User: The target is flagellar protein FlgN from Cellvibrionales.

Target sequence: MIPADSHATEPQMLVAALDAELGTLIQVLDMLDIEHEALMGNDPERLEQAVAAKQNAIAAHLKSRSYRESLGLRDSLREQLEAHPTLVNGLRERALNLVTELNDLALQSKNMNARNGKLIAGLKERTNTSLKVLRPEAANITLYGDSGSAENTMGSRLLGSA

Starting minibinder: MKKEILKEIIEALESGDIENYFKQAIKLIFSIEDEKKQDKIKDALFDYQVSGYNVSLDELEKAIEKILDE

In silico complex, binder last:
């Protein structure tokens, strides 16, 4: 069997990338928690701010994931780390612990997002009739607002119209 | 059409072009009239966005293709 990979990246950089990725996922979970509190408080301005902060945290997490993947750590991450030819024992153990923490926080994030989604659906049911009349394209998404104006749906021409 | 936008999403994620990923994801969602399909696609994208390594790009692509074909 030919070796699948060369040793292009220093092992410390791989561990640092996983650590940074974990830090961004912690931020995603924190923003989901803030979103939950805004939903419980029924404060529309707070909720808008929380949704924007959540989207920014998700973007940062995706960028950190992309950086980790650029170092050669892609799919089957646990298997890659266990078989990695240059991770000395201490660094391998640290990296595998980071992967376990990433998995745990990913599950927590999914659960919190699902809970927030139910709260949003309930809020829409109670208050959303007049807003739906004002916004017939309710699927127009302000959750990507930094790529375009988060204003009237009619003004959001494919987000790339500049 | 929708599957071409999906290809752009997968390519953007693979290349680390996160800005383009969000633009294409919004484009895909805007192209869907069925609210249930929109919600399923948003859920699939969210699962990928936070799972890191538990959901591969191939799994994401297949999940969204299945929703589009419903």
């Amino acid at each position: 069997m030919i070796p699948a990979d060369s040793h292009a990246t220093e092992p410390q950089m791989l561990v640092a990338a996983l650590d940074a990725e974990l830090g961004t996922l912690i931020q995603v979970l924190d923003m989901l928690d803030i979103e939950h509190e805004a939903l419980m408080g029924n404060d529309p301005e707070r909720l808008e701010q929380a949704v924007a902060a959540k989207q920014n945290a998700i973007a940062a997490h995706l960028k950190s994931r992309s950086y980790r993947e650029s170092l050669g750590l892609r799919d089957s991450l646990r298997e890659q780390l266990e078989a990695h030819p240059t991770l000395v024992n201490g660094l391998r153990e640290r990296a595998l612990n980071l992967v376990t923490e990433l998995n745990d926080l990913a599950l927590q994030s999914k659960n919190m997002n699902a809970r927030n989604g139910k709260l949003i659906a309930g809020l829409k049911e109670r208050t959303n009739t007049s807003l739906k009349v004002l916004r017939p394209e309710a699927a127009n998404i302000t959750l990507y607002g930094d790529s375009g104006s988060a204003e009237n749906t009619m003004g959001s021409r494919l987000l790339g119209s500049a | 059409m929708k599957k071409e936008i999906l290809k752009e999403i997968i390519e953007a994620l693979e290349s680390g072009d996160i800005e383009n990923y969000f633009k294409q994801a919004i484009k895909l969602i805007f192209s869907i009239e069925d609210e249930k399909k929109q919600d399923k696609i948003k859920d699939a994208l969210f699962d990928y966005q936070v799972s890191g390594y538990n959901v591969s790009l191939d799994e994401l692509e297949k999940a969204i293709e299945k929703i589009l074909d419903e």

All structures and changes in binding here are computed predictions, unconfirmed by measurement.

The first step is F22H+I26M+S56N. Binder F22 rests on target I58, A59 and L62, I26 has no lasting contact, and S56 grazes target D75. Is the variant predicted to bind worse than the start?

Advisor: Yes, worse, so the start remains the running best. The binder shifts, with H22 meeting target L159 and M26 target L158. Histidine may suit the original hydrophobic patch poorly.

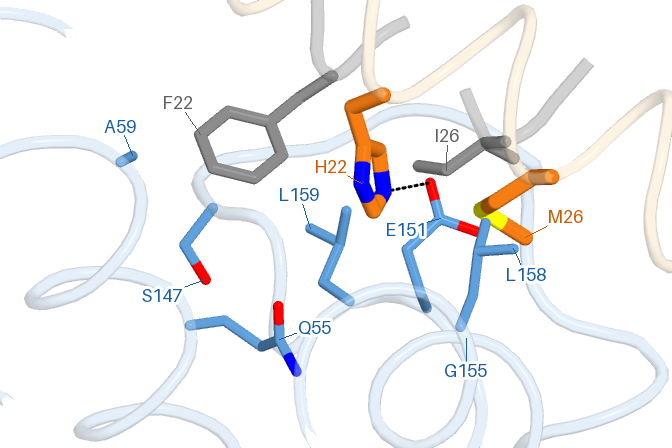
F22H+I26M near target A59, L158 and L159, with old side chains gray, new ones orange and target residues blue. The close-ups each come from a single predicted structure, whose polar contacts are dashed; a bond that most other predictions lack is treated as absent in the text.

User: Binder D47 lies against target K110. Characterise the predicted effect of F22Y+D47F.

Advisor: Strongly unfavourable. Y22 moves to target I141, F47 covers target A106, L107 and K110, and binder F46 loses target L32. Removing an acid beside a lysine may contribute.

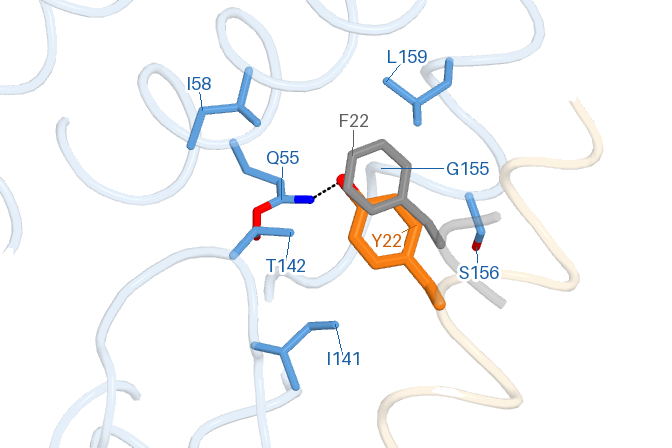
F22Y near target Q55, I58 and I141.

User: Binder K23 has no stable partner, Q49 touches target I58 and L62, and V50 target L25 and S109. Where does K23F+Q49M+V50R land?

Advisor: Far below the running best, with no reliable pose predicted. Arginine is plausibly too large and charged for the valine's niche.

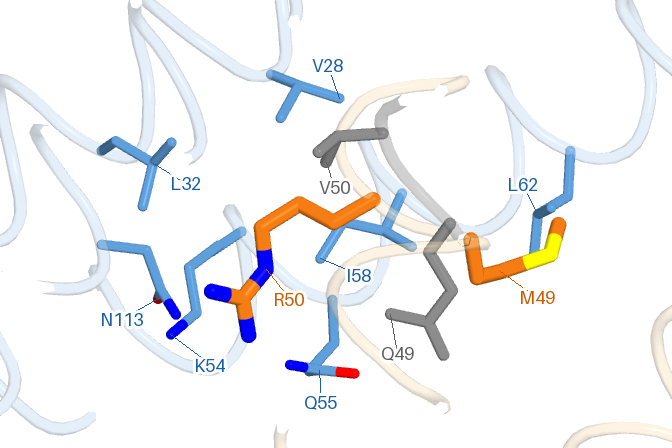
V50R+Q49M overlaid on the earlier pose, near target V28, L32, I58 and L62.

User: Binder G16 brushes target S66, Y21 leans on target L62, and D47 on target K110. Is G16T+Y21S+D47Q likely to harm binding?

Advisor: Yes, severe harm is predicted, and the placement becomes uncertain. Losing either the aromatic cover or the negative charge could matter.

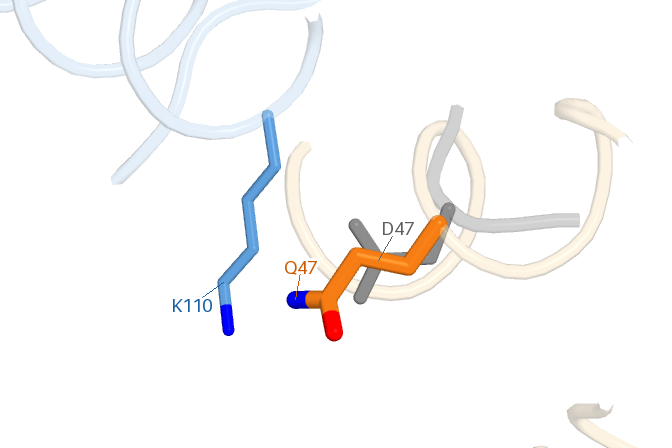
D47Q beside target K110.

User: Next is G16S+I18P+Y48E. Besides G16's light contact, binder I18 sits on target A59, L62 and K63, while Y48 lies against target R65 and hydrogen-bonds to it. Does this outperform the running best?

Advisor: No, it is predicted to underperform badly, without a dependable pose. Proline probably disturbs the binder's second helix, and glutamate cannot reproduce tyrosine's ring packing.

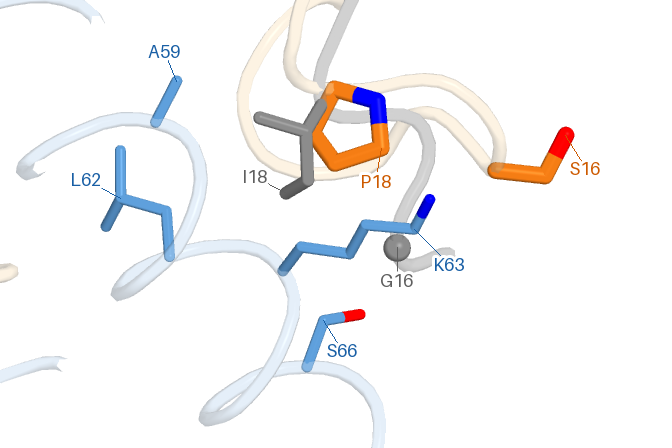
I18P+G16S near target A59, L62, K63 and S66.

User: F22L+F46E+S56H revisits positions 22 and 56 and replaces binder F46, which nestles among target L32, I58, S109 and N113. Is predicted binding worse?

Advisor: Yes, far worse, with no trustworthy placement. A charge in F46's partly hydrophobic site is a likely cost.

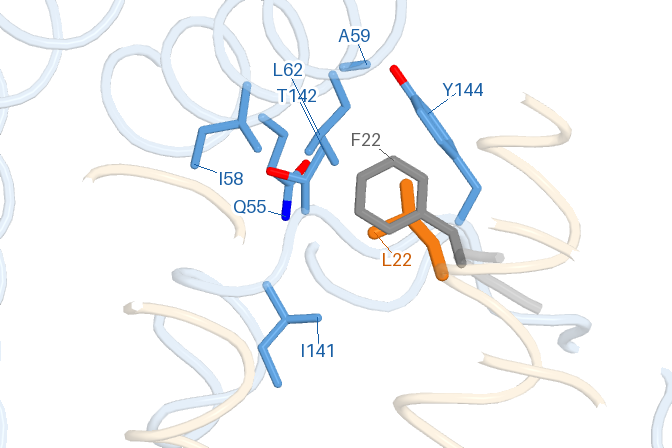
F22L near target I58, A59 and L62.

User: Binder I29 grazes target I141, S51 skims target R65 and A106, and N54 hydrogen-bonds to target N103. Characterise I29L+S51G+N54E.

Advisor: Favourable: predicted binding improves, making this the running best. L29 has no lasting contact, while G51 and E54 keep their predecessors' partners. The pose shifts, costing binder Y48 a hydrogen bond to target R65 and binder Y53 its packing against target N103. These contacts do not explain the gain, though glycine might ease the loop's turn.

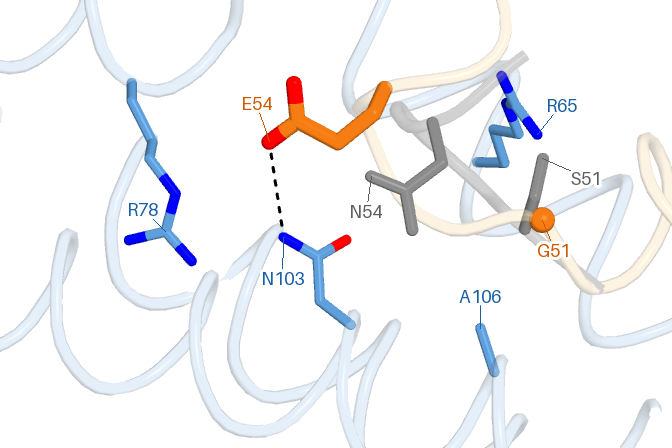
N54E+S51G near target R65, R78, N103 and A106.

User: Binder I18 spans target A59, L62 and K63, whereas L29 and K42 lack steady partners. Where does I18A+L29V+K42Q land?

Advisor: Below the running best in the predictions. Q42 hydrogen-bonds to the backbone of target A138, but A18 reaches only target A59, and binder F22 loses target L62. Alanine seems too small for this patch.

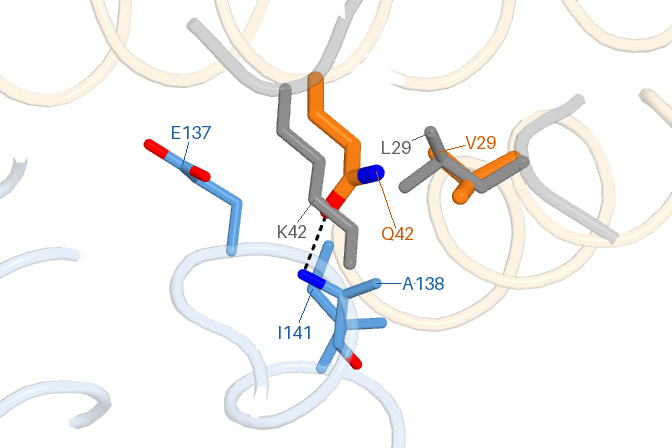
K42Q+L29V near target E137, A138 and I141.

User: Binder F22 now touches target A59, L62 and I141, and Q49 target I58. Is F22M+Q49E likely to be harmful?

Advisor: No, it is predicted to help, and both replacements carry forward. M22 meets target A59 and Y144, E49 spans target I58 and L62, and binder Y48 regains its hydrogen bond to target R65. Flexible methionine may let the helices settle better, but neither replacement is tested alone.

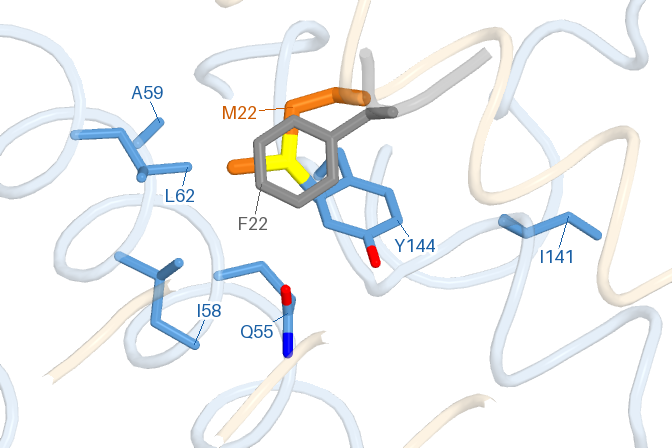
F22M near target A59, L62 and Y144.

User: Binder G16 brushes target S66, A25 has no regular contact, and D43 grazes target N113. Does G16Q+A25L+D43W outperform the running best?

Advisor: No, it falls far short in the predictions. Q16 settles on target S66 and W43 on target A114, L25 stays unengaged, and binder I18 loses target K63. The added bulk may push the binder out of position.

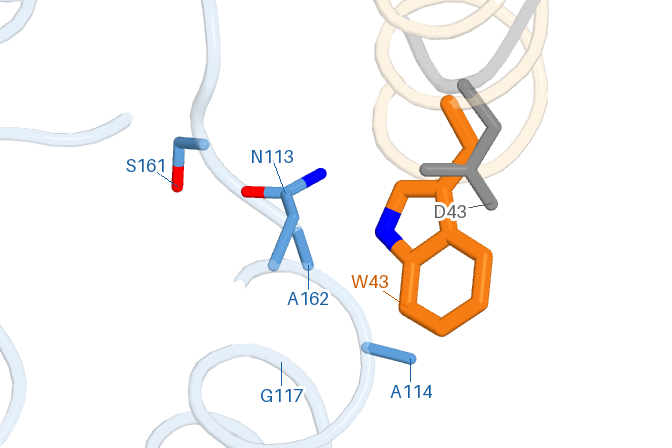
D43W near target N113, A114 and G117.

User: Binder M22 contacts target A59 and Y144, D47 target K110, and G51 skims target R65, A106 and K110. Is M22L+D47Q+G51V expected to bind worse?

Advisor: Yes, much worse. L22 and Q47 make only glancing contacts. V51 presses on target K110, while binder V50 loses target L25, S109 and K110, suggesting that a branched residue at 51 may dislodge its neighbour.

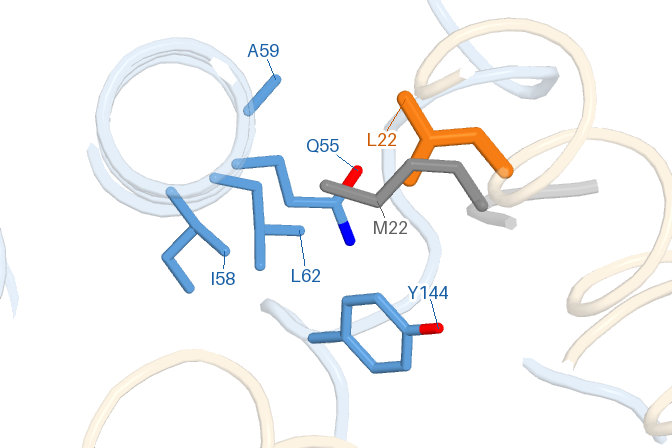
M22L near target A59, L62 and Y144.

User: G51I+Y53T replaces that glycine again, plus binder Y53, which lightly touches target residues including L77 and N103. Characterise its effect.

Advisor: Unfavourable: predicted binding suffers. I51 meets target A106, and T53 rests on target L77 and hydrogen-bonds to target N103. Target K110 gains a salt bridge with binder D47 but loses binder V50. The contacts offer no clear explanation; the loop may prefer glycine's flexibility.

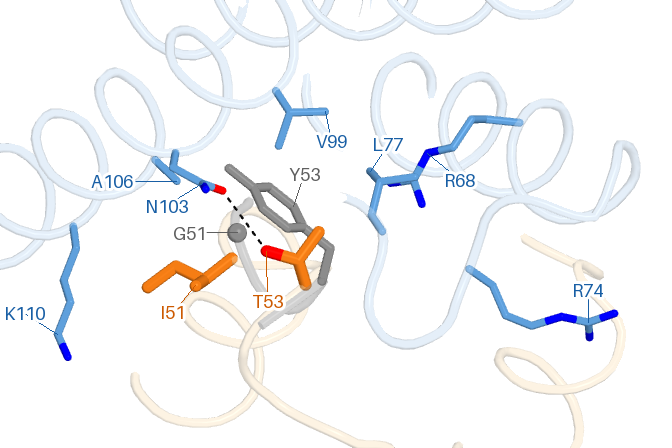
Y53T+G51I near target L77, N103 and A106.

User: Binder I18 covers target A59, L62 and K63, L29 has no steady partner, and G52 grazes target R65. Where does I18R+L29Y+G52K land?

Advisor: Far below the running best, with no convincing predicted pose. The new positive charges may be repelled by target K63 and R65.

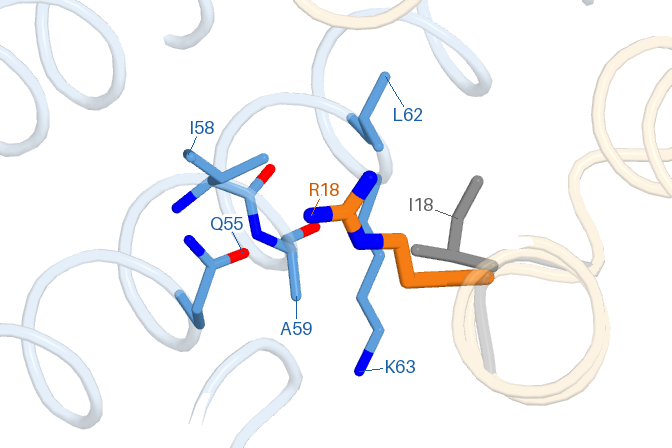
I18R overlaid on the earlier pose, near target A59, L62 and K63.

User: Binder I26 and Q38 have no lasting contacts, and G52 still grazes target R65. Is I26A+Q38R+G52L likely to be harmful?

Advisor: No, it is predicted to be beneficial and becomes the running best. In a shifted pose, L52 lies across target A106, L107 and K110, and that lysine loses binder V50 but forms a salt bridge with binder D47. A26 and R38 stay unengaged, so leucine's hydrophobic packing is a plausible cause, though not an isolated one.

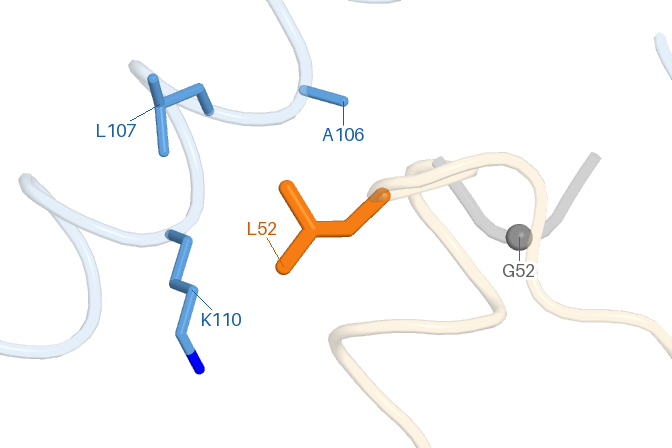
G52L near target A106, L107 and K110, with the old binder overlaid on the new pose.

User: Binder I18 keeps its patch, and E54 now hydrogen-bonds to the backbone of target L77. Does I18V+E54D outperform the running best?

Advisor: No, they are predicted to perform alike, so the running best stays. V18 retains target A59, L62 and K63, and D54 bonds to the backbone of target S76 and L77. The shorter side chains apparently do the same jobs.

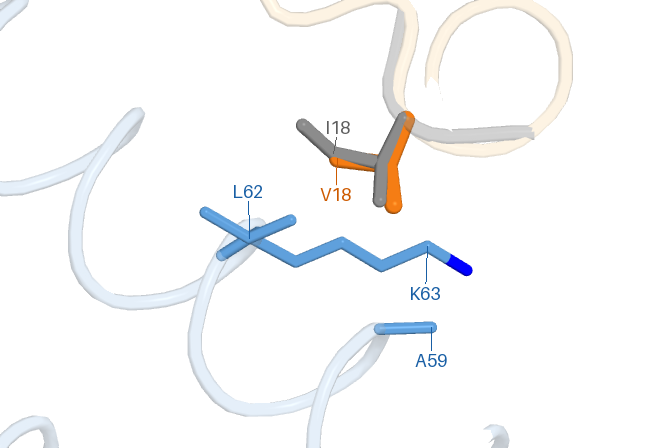
I18V near target A59, L62 and K63, with the old binder overlaid on the new pose.

User: I18W+F46E+E54D changes those same positions plus binder F46, which touches target I58, S109 and N113. Is predicted binding worse?

Advisor: Yes, far worse. W18 spreads over target Q55, I58, A59 and L62, while binder Y21 and M22 lose their packing there. E46 only hydrogen-bonds to target N113, and D54 disengages. Crowding by tryptophan and loss of the phenyl ring could both contribute.

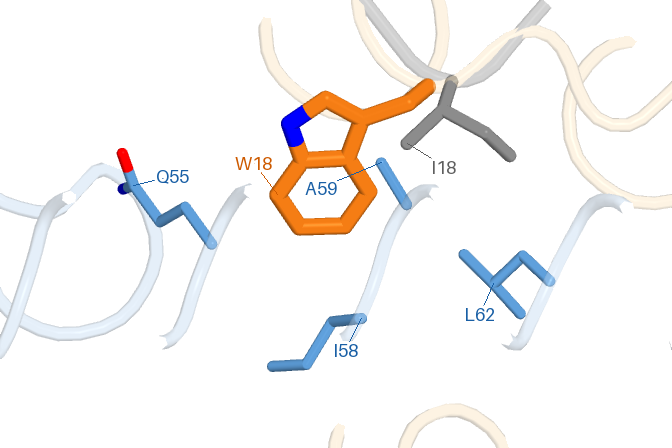
I18W near target Q55, I58, A59 and L62, with the old binder overlaid on the new pose.

User: Binder E19 brushes target K63, and F46 and E54 keep their running-best contacts. Characterise E19W+F46H+E54F.

Advisor: Strongly unfavourable for predicted binding. W19 reaches target Y144, and F54 trades a backbone hydrogen bond for packing on target L77 and V99. H46 keeps target S109 and N113, bonding to the former's backbone, but loses target I58. Histidine may be too polar here.

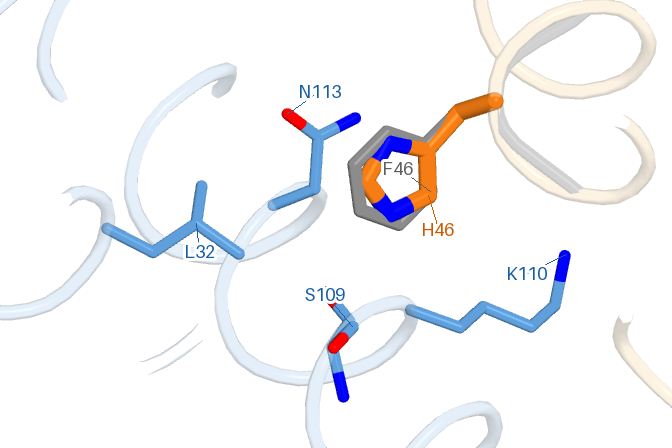
F46H near target L32, S109 and N113, with the old binder overlaid on the new pose.

User: Which design is best overall, and what does this target want?

Advisor: The best carries F22M+I26A+I29L+Q38R+Q49E+S51G+G52L+N54E. It is predicted to bind far better than the start, with a confidently modelled interface.

Final sequence: MKKEILKEIIEALESGDIENYMKQAAKLLFSIEDEKKRDKIKDALFDYEVGLYEVSLDELEKAIEKILDE

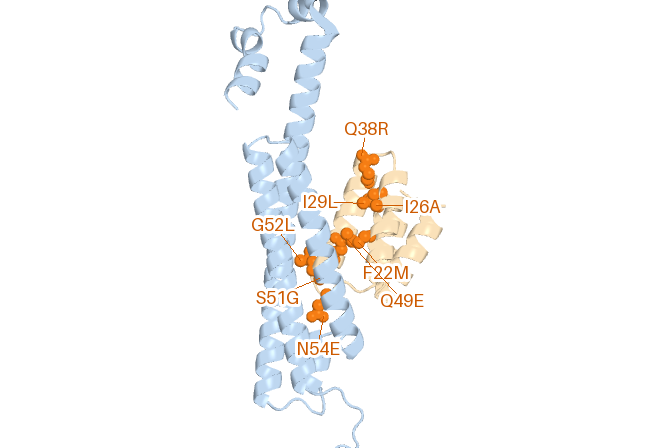
The final complex, with the target pale blue, the binder pale orange and side chains that differ from the start as orange spheres.

Every step combines replacements, so individual preferences are inferred. The predictions favour hydrophobic cover around target A59 and L62, from isoleucine or valine at binder position 18, tyrosine at 21 and methionine at 22. They also favour binder F46 against target I58, S109 and N113, binder V50 against target L25, A106 and S109, and a flexible G51 followed by L52 across target A106, L107 and K110.

Around this packing, they favour binder Y48 hydrogen-bonding to target R65, binder E49 lying along target I58 and L62, and either acid at 54 bonding to the backbone of target L77. Binder D47 and E35 form salt bridges with target K110 and K124, respectively.

The predictions disfavour variants with alanine, proline, arginine or tryptophan at binder position 18, polar residues at 46, no acid at 47, branched residues at 51, or positive charges at 50 or 52.